# A minibinder on the strand edge and helix of a Streptomyces thioesterase

The starting design was a 92-residue minibinder, built from a short strand and several helices, that sat against a Streptomyces thioesterase.

Target sequence: MATRRSYWAPLRSRIGDVDSNQHVNFIALATWYDEAVAAFTLDTIGTPVGGSVPDLPPWSYQIQYLGEVTYPGNYEVALTVRSVDTGSVHYELGVFRSGTCLGVADAIGPPGKLRASH

Starting design: SPITRTIDFGALEDEGRRPGAFRRLMEQVRDVMRENGVPEAEYERLLRLAERELDRIEERIRRGVSPRAAVYRQLNVVFDEFMKLVRAARAQ

A model of the two together, with the target as the first chain:
């Protein structure tokens, strides 16, 4: 049985990600998931497309907060490809600090192989 | 207690689909605020803020900002306020 392996990306919270109480709001968290998807795409394809990789982010996210994400802080974002269809990819994502899951997401986006044609 | 959101960034980035996607997003926001005891008047105030930020998405795209960047920037303003209201209600 083929084992699905998680891709892990380290991320640091940034001052621009936070609300006035030093918490990362869920829109900012979506940008972290976009970063993880972009990093995964680059590593998987092995050839960056002249700065145009960000034009392939997931179309939609279903995001669930499980715990507070704060600034400052060092986090890890895990990504697993759950399924690949003809026109879409389903990602499972999570954000962790010291092994504790603070949030999860399901993302639907373009297949990573259909980038840069524009 | 977990808060769940579905955000259709593709639809929010598209002029023709944006109004429907915005309405669906704000319906989810309203439901969470209600579940957390946030008064309806605060939702109405947040909705007016969100409508202004939606107009700014359109303006920024016309000026050449990428659609995803415009959506992120303006929705971040809305959800900063949303989270403040929910946290304040939960602290009661």
């Amino acid at each position: 049985m083929a084992t699905r392996r998680s891709y892990w990306a380290p991320l640091r919270s940034r001052i621009g990600d936070v609300d006035s109480n030093q918490h990362v709001n869920f829109i900012a968290l979506a940008t972290w998931y976009d970063e993880a998807v972009a990093a995964f795409t680059l590593d998987t394809i092995g050839t960056p497309v002249g700065g145009s990789v960000p034009d392939l982010p997931p179309w939609s996210y279903q995001i669930q907060y499980l715990g507070e994400v704060t600034y400052p802080g060092n986090y890890e974002v895990a990504l697993t490809v759950r399924s690949v269809d003809t026109g879409s990819v389903h990602y499972e994502l999570g954000v962790f600090r010291s092994g504790t899951c603070l949030g999860v997401a399901d993302a639907i986006g373009p297949p990573g192989k259909l980038r840069a044609s524009h | 207690s977990p808060i769940t959101r579905t955000i259709d960034f593709g639809a929010l980035e598209d002029e023709g689909r944006r109004p429907g996607a915005f309405r669906r997003l704000m319906e989810q926001v309203r439901d969470v605020m209600r579940e957390n005891g946030v008064p309806e008047a605060e939702y109405e105030r947040l909705l007016r803020l969100a409508e202004r930020e939606l107009d700014r998405i359109e303006e920024r795209i016309r000026r050449g900002v990428s659609p995803r960047a415009a959506v992120y920037r303006q929705l971040n303003v809305v959800f900063d306020e949303f989270m403040k209201l929910v946290r304040a209600a939960r602290a009661q």

The binder's strand and the start of its first helix ran along the target's strand from Trp59 to Tyr65, pairing backbone to backbone. Its fourth helix lay across the target's helix from Phe26 to Asp34 and reached a polar target loop around Asp19.

The structures and binding effects described here, however plausible, are only computed predictions. Each variant carried one or two swaps in the binder and was compared with the parent sequence, the best design up to that point.

## The strand and its neighbors

The first variant, Arg5Tyr, scored far above the starting design. Arg5, on the binder's strand, had rested against target Phe26 and paired with the backbone of target Ile63. Tyrosine kept those contacts, packed against Ile63 as well, and hydrogen-bonded to the backbone of Phe26. A ring with a polar tip plausibly suited this greasy patch better than a charge did. Tyr5 entered the parent sequence.

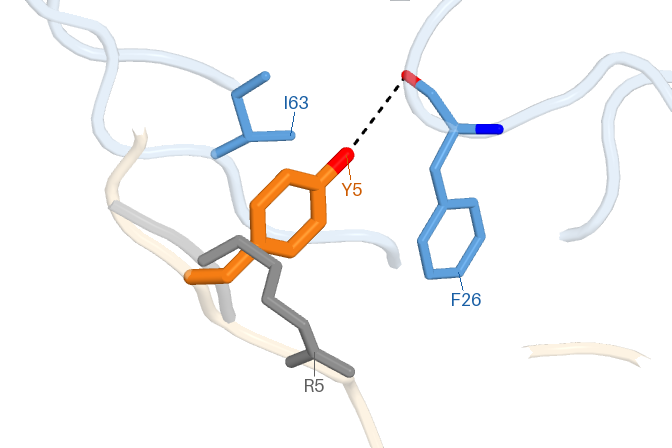
Arg5Tyr beside target Phe26 and Ile63, with the old side chain in gray, the new one in orange and target residues in blue. Each close-up shows one of several predicted models, with close polar atoms joined by dashes; the description keeps to bonds found in a majority of the models.

Phe9Ile + Asn76Leu was a better predicted binder than the parent sequence. In the first helix, Ile9 gave up phenylalanine's contact with target Ala30 but stayed against target Tyr61. In the fourth, Asn76 had only grazed target Asn25, Ile27 and Ala28, whereas leucine settled against them and made a backbone hydrogen bond with Asn25. That snugger fit may have helped, although neither swap was tested alone. Both were carried forward.

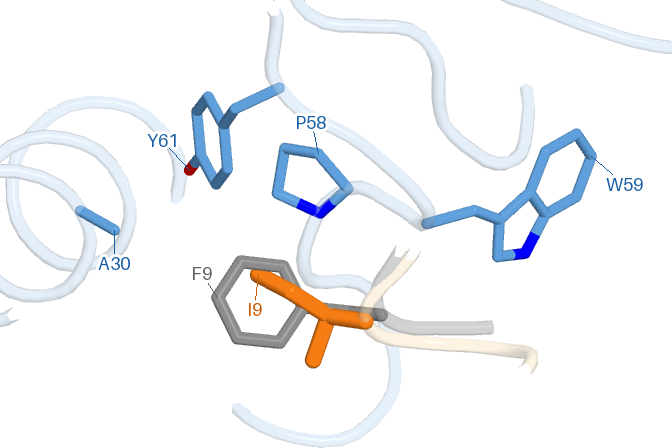
Phe9Ile near target Ala30, Trp59 and Tyr61.

## The middle of the fourth helix

Tyr72Lys + Phe79Leu scored far below the parent sequence and was discarded. The binder's Tyr72 had covered target Ile27, Ala30, Thr31 and Asp34 while hydrogen-bonding to Asp34. Lysine formed a salt bridge with Asp34 and a hydrogen bond to Thr31, but packed only against Ile27. Leu79, meanwhile, lost phenylalanine's contact with target Phe26. The new polar bonds apparently could not repay the lost packing.

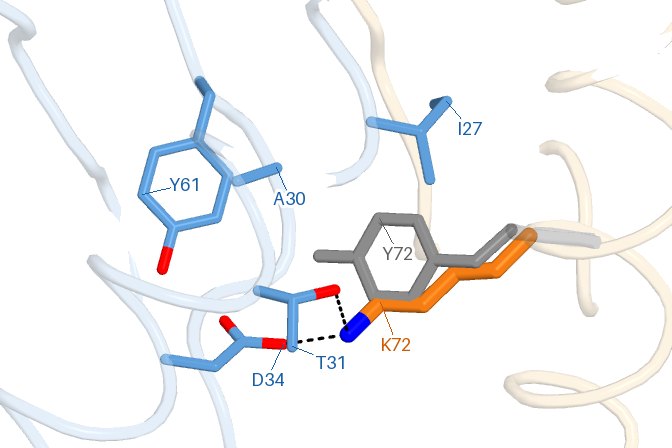
Tyr72Lys facing target Ile27, Ala30, Thr31 and Asp34.

Thr4Gln + Tyr72Met gave a poorer predicted binder and was not kept. On the strand, Gln4 preserved threonine's hydrogen bond to target Gln64 and added some packing. Met72 touched only target Ile27 and could not replace the hydroxyl's bond to target Asp34. The loss probably arose there, since a flexible chain covers less surface than a flat ring.

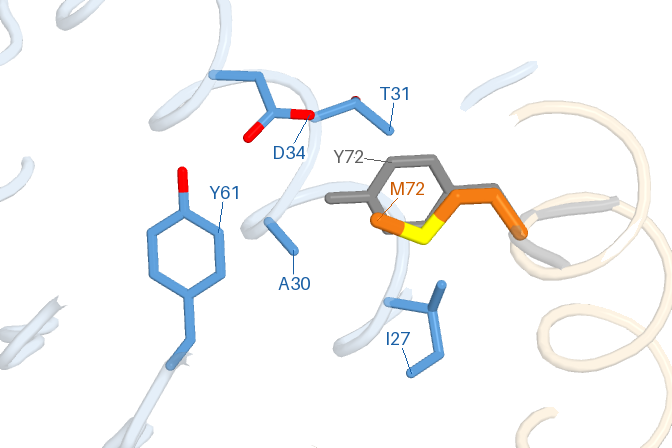
Tyr72Met facing target Ile27, Ala30, Thr31 and Asp34.

## The far end of the fourth helix

Met83Leu + Arg87Leu scored about level with the parent sequence, which stayed as it was. Leu83 leaned on target Phe26 just as methionine had. Leu87 traded arginine's salt bridge with target Asp19 and hydrogen bond to target His23 for a contact with target Asn21. Polar bonds at an interface's rim compete with water, which may explain why losing them mattered so little.

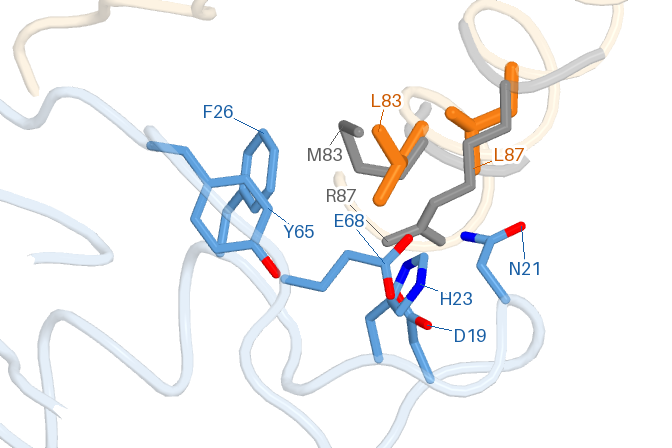
Met83Leu and Arg87Leu among target Asp19, Asn21, His23 and Phe26.

With Thr4Asn + Arg87Tyr, predicted binding was again essentially unchanged, and neither swap was adopted. Asn4 touched target Gln64 without threonine's hydrogen bond. Tyr87 lay against target Asn21 and His23, keeping a hydrogen bond to His23 but giving up the salt bridge with target Asp19. The binder seemed not to need a charge there.

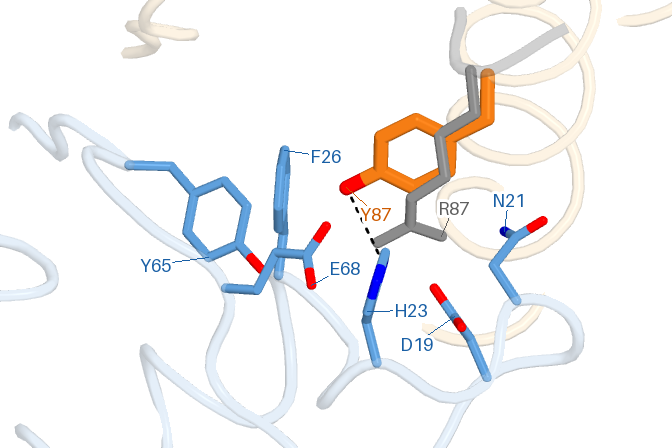
Arg87Tyr near target Asp19, Asn21 and His23.

## The strand and the fourth helix together

Tyr5Ile + Leu76Phe scored above the parent sequence. Ile5 held on to target Phe26 and the backbone pairing with target Ile63, though tyrosine's extra contacts disappeared. Phe76 left target Ile27 and Ala28 to lie against target Asp17 and Asn25, and the binder's Thr6 picked up a hydrogen bond to target Gln62. Isoleucine's preference for strands may have contributed, but the credit could not be divided. Both swaps joined the parent sequence.

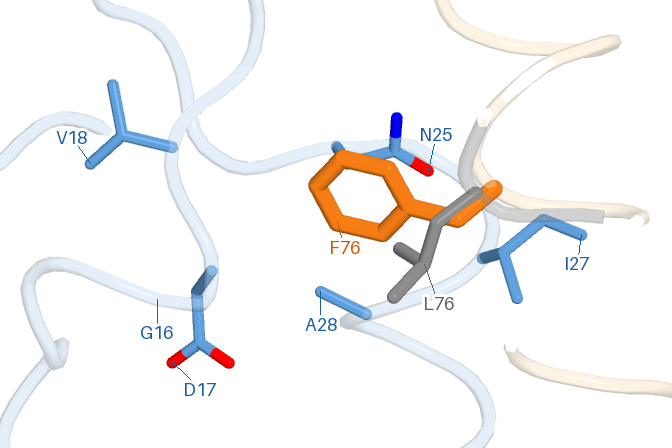
Leu76Phe among target Asp17, Asn25, Ile27 and Ala28.

The variant Ile3Gln + Tyr72Lys was a poorer predicted binder and was set aside. Gln3 kept its backbone pairing with target Tyr65 but lost isoleucine's contact with target Phe26. Lys72 again formed a salt bridge with target Asp34 while packing only on target Ile27. Every variant lacking Tyr72 had now fallen short, each with a different partner swap, which pointed to the tyrosine as the common cause.

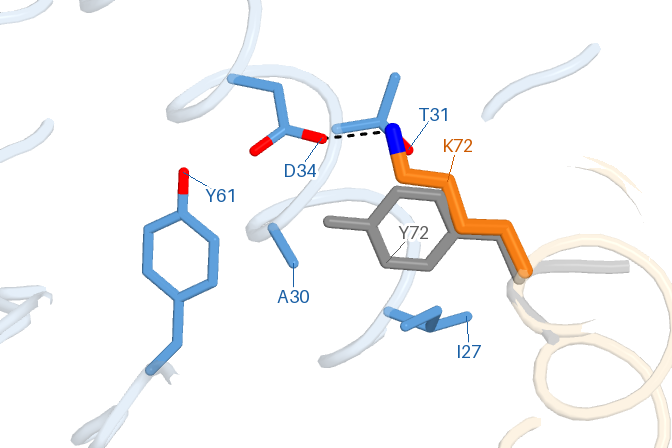
Tyr72Lys beside target Ile27, Ala30, Thr31 and Asp34.

## The face against the target's polar loop

Phe76Leu + Arg87Lys scored roughly even with the parent sequence and was not retained. Leu76 returned to target Ile27 and Ala28, keeping its contact with target Asn25. Lys87 hydrogen-bonded to target His23 and Tyr65 but lacked arginine's salt bridges with target Asp19 and Glu68. Either hydrophobic residue seemed to serve at position 76, hinting that Ile5 had mattered in the earlier gain.

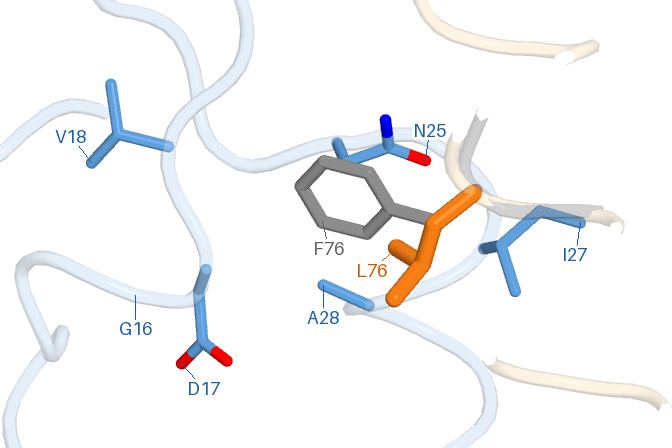
Phe76Leu among target Asp17, Asn25, Ile27 and Ala28.

Arg87Gln, on its own, was neither a better nor a poorer predicted binder, so arginine stayed. Glutamine merely brushed target Asn21 and His23, and the salt bridges with target Asp19 and Glu68 vanished. The binder's Phe76 and Asp80 gained some contact with the loop. This was the cleanest sign that Arg87 contributed little despite its many partners.

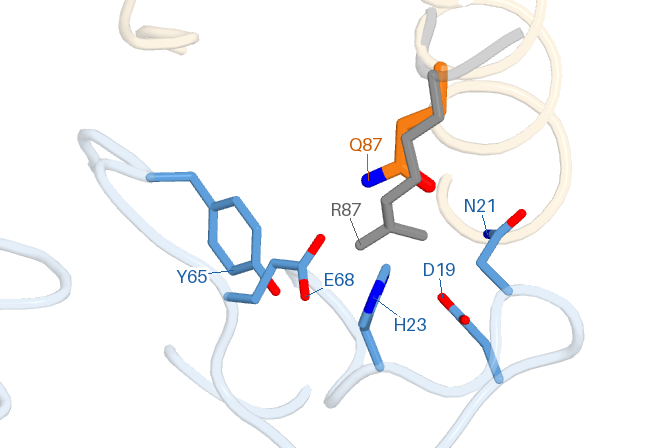
Arg87Gln near target Asp19, Asn21, His23 and Glu68.

Asp80Asn + Arg87Lys also scored on a par with the parent sequence and went no further. The binder's Asp80 had sat close to the like charge of target Asp19. Asparagine removed that pairing, kept hydrogen bonds to target Ser20 and added bonds to target Asn21. Lys87 retained a salt bridge with target Glu68 but not Asp19. The apparently tidier chemistry brought no net gain, perhaps because water already screened the charges.

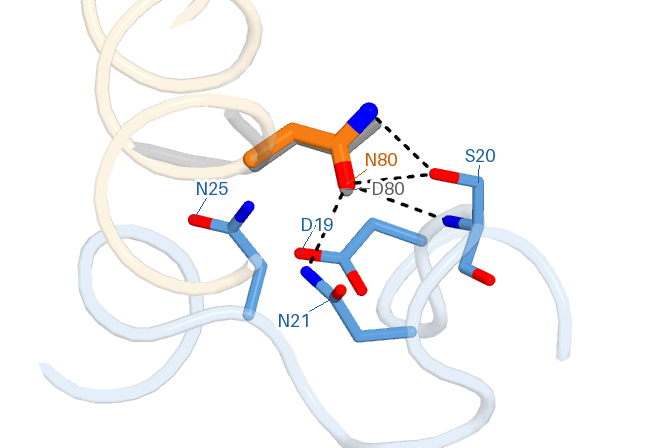
Asp80Asn facing target Asp19, Ser20 and Asn21.

## From the strand's end to the third helix

Ile7Leu left predicted binding about where it was and was not carried forward. At the end of the binder's strand, leucine maintained the backbone pairing with target Tyr61 and reached target Ile27, while the binder's Thr6 lost its packing against target Gln62. The backbone bond, available to either residue, was probably what counted most.

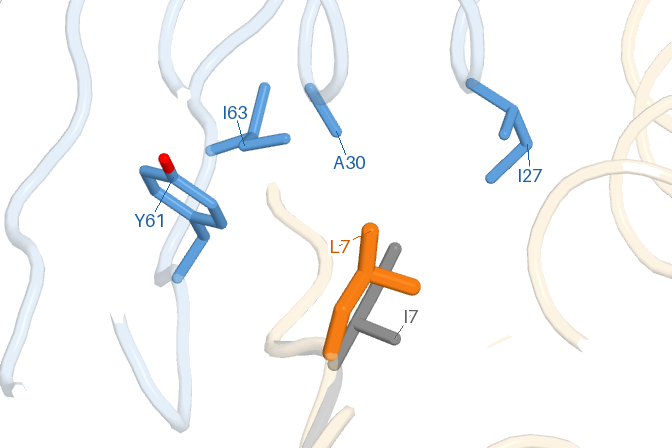
Ile7Leu near target Ile27, Tyr61 and Ile63.

For Ile9Phe + Gly10Ala, the result was another near tie, leaving the parent sequence intact. Phe9 regained its contact with target Ala30, and alanine's methyl group touched target Trp59. Both positions still bonded to the backbone of Trp59. Extra bulk seemed tolerated but unrewarded, which suggested that the earlier gain from Phe9Ile + Asn76Leu owed more to position 76.

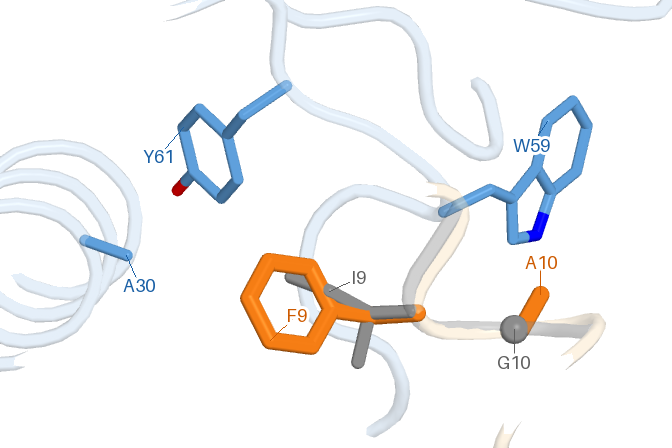
Ile9Phe and Gly10Ala beside target Ala30, Trp59 and Tyr61.

Glu44Arg scored much like the parent sequence and was dropped. This position in the binder's third helix had no lasting contact with the target before or after, so reversing its charge presumably had little to act on.

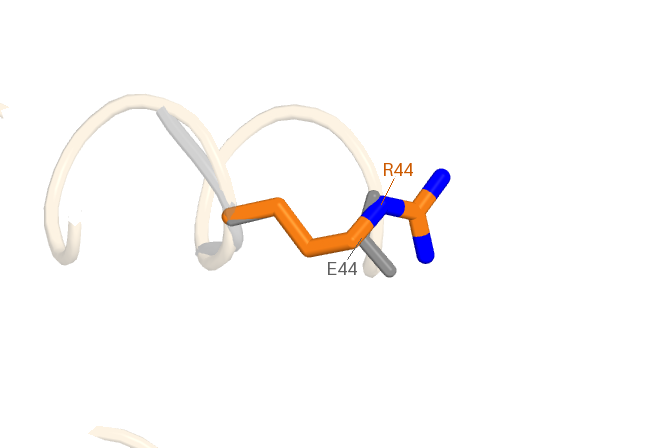
Glu44Arg, with no target residue close enough to be drawn.

## Around the target's Phe26

Ile3Val + Met83Arg was a comparable predicted binder to the parent sequence and did not replace it. The shorter Val3 lost target Phe26 and only skimmed the target's strand. Arg83 also left Phe26, hydrogen-bonding instead to target His23 and Tyr65, while the binder's Arg87 lost its contacts with those residues. One arginine may simply have taken over from the other.

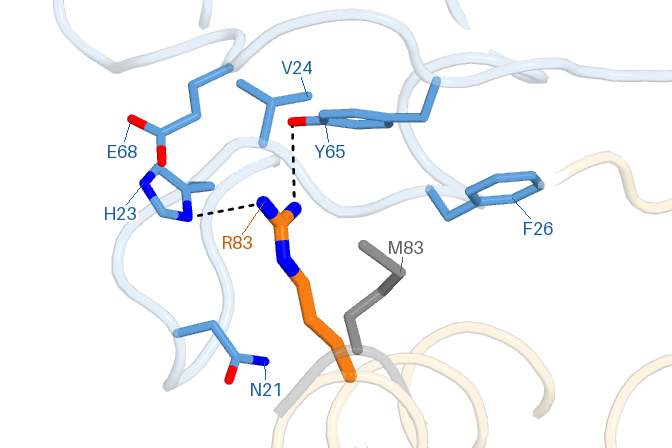
Met83Arg among target Asn21, His23, Phe26 and Tyr65.

Ile5Arg + Phe79Ser scored close to the parent sequence and was not adopted. Arg5 kept the contact with target Phe26 and the backbone pairing with target Ile63, but Ser79 was too small to do more than graze target Phe26 and Ile27. The contacts did not explain why this cost so little, given the large gain when Arg5 was first replaced. The effect of position 5 may depend on the surrounding sequence.

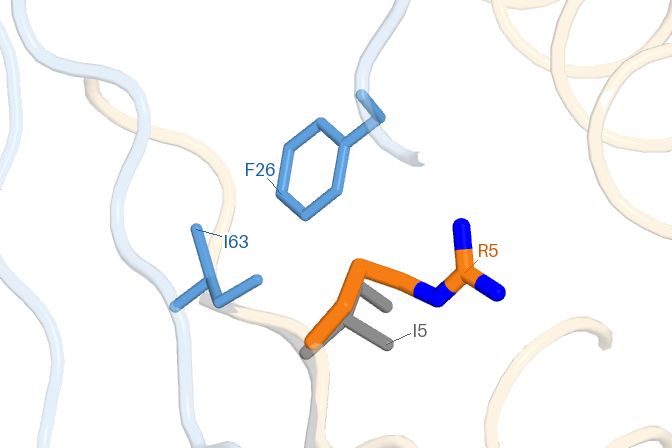
Ile5Arg beside target Phe26 and Ile63.

Thr4Ser + Met83Phe made no real difference to predicted binding, and neither swap was kept. Ser4 hydrogen-bonded to target Gln62, while the binder's Thr6 lost its own bond to that residue. Phe83 packed against target Phe26 and Tyr65, as methionine had. Both swaps seemed to reproduce what was already there.

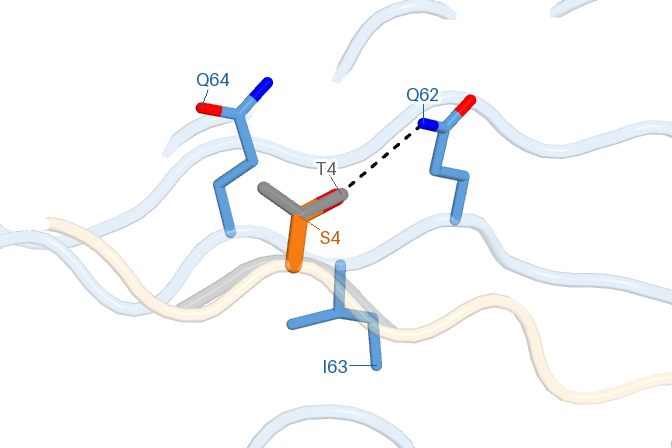
Thr4Ser alongside target Gln62, Ile63 and Gln64.

## The interface as a whole

The best design came from the Tyr5Ile + Leu76Phe variant and differed from the start by Arg5Ile + Phe9Ile + Asn76Phe. It was a far better predicted binder than the starting design, with a confidently modelled interface.

Final design: SPITITIDIGALEDEGRRPGAFRRLMEQVRDVMRENGVPEAEYERLLRLAERELDRIEERIRRGVSPRAAVYRQLFVVFDEFMKLVRAARAQ

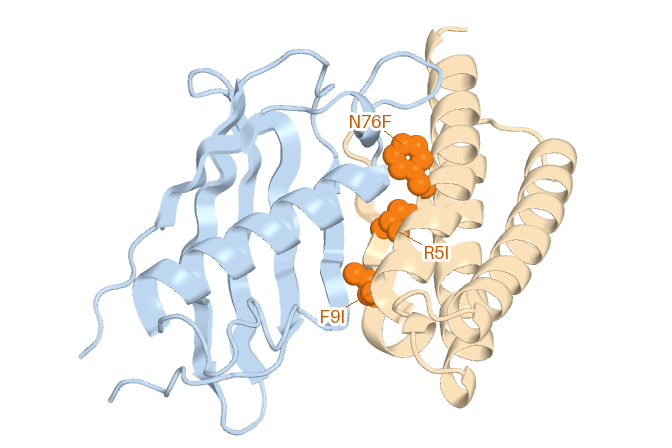
The final complex, with the target in pale blue, the binder in pale orange and the side chains that differ from the start as orange spheres.

The predictions favored a binder that paired its backbone with the target's strand from Trp59 to Tyr65 and laid its fourth helix over target Phe26 and Ile27. The clearest side-chain preference was for tyrosine at binder position 72, with its ring spread over the target's helix and its hydroxyl bonded to target Asp34. Binder Arg68, which formed a salt bridge with the same aspartate, was never varied.

Beside target Phe26, the predictions favored tyrosine or isoleucine at binder position 5, although arginine was tolerated in one later pairing. At binder position 76 they leaned toward leucine or phenylalanine against target Asn25. Binder positions 7 and 9 accepted either hydrophobic residue tried, while 4, 80, 83 and 87 were permissive, and reworking polar contacts with the target's loop brought no net benefit.

Above all, the predictions argued against trading the binder's Tyr72 for a flexible chain such as methionine or lysine, even when the trade offered a new salt bridge.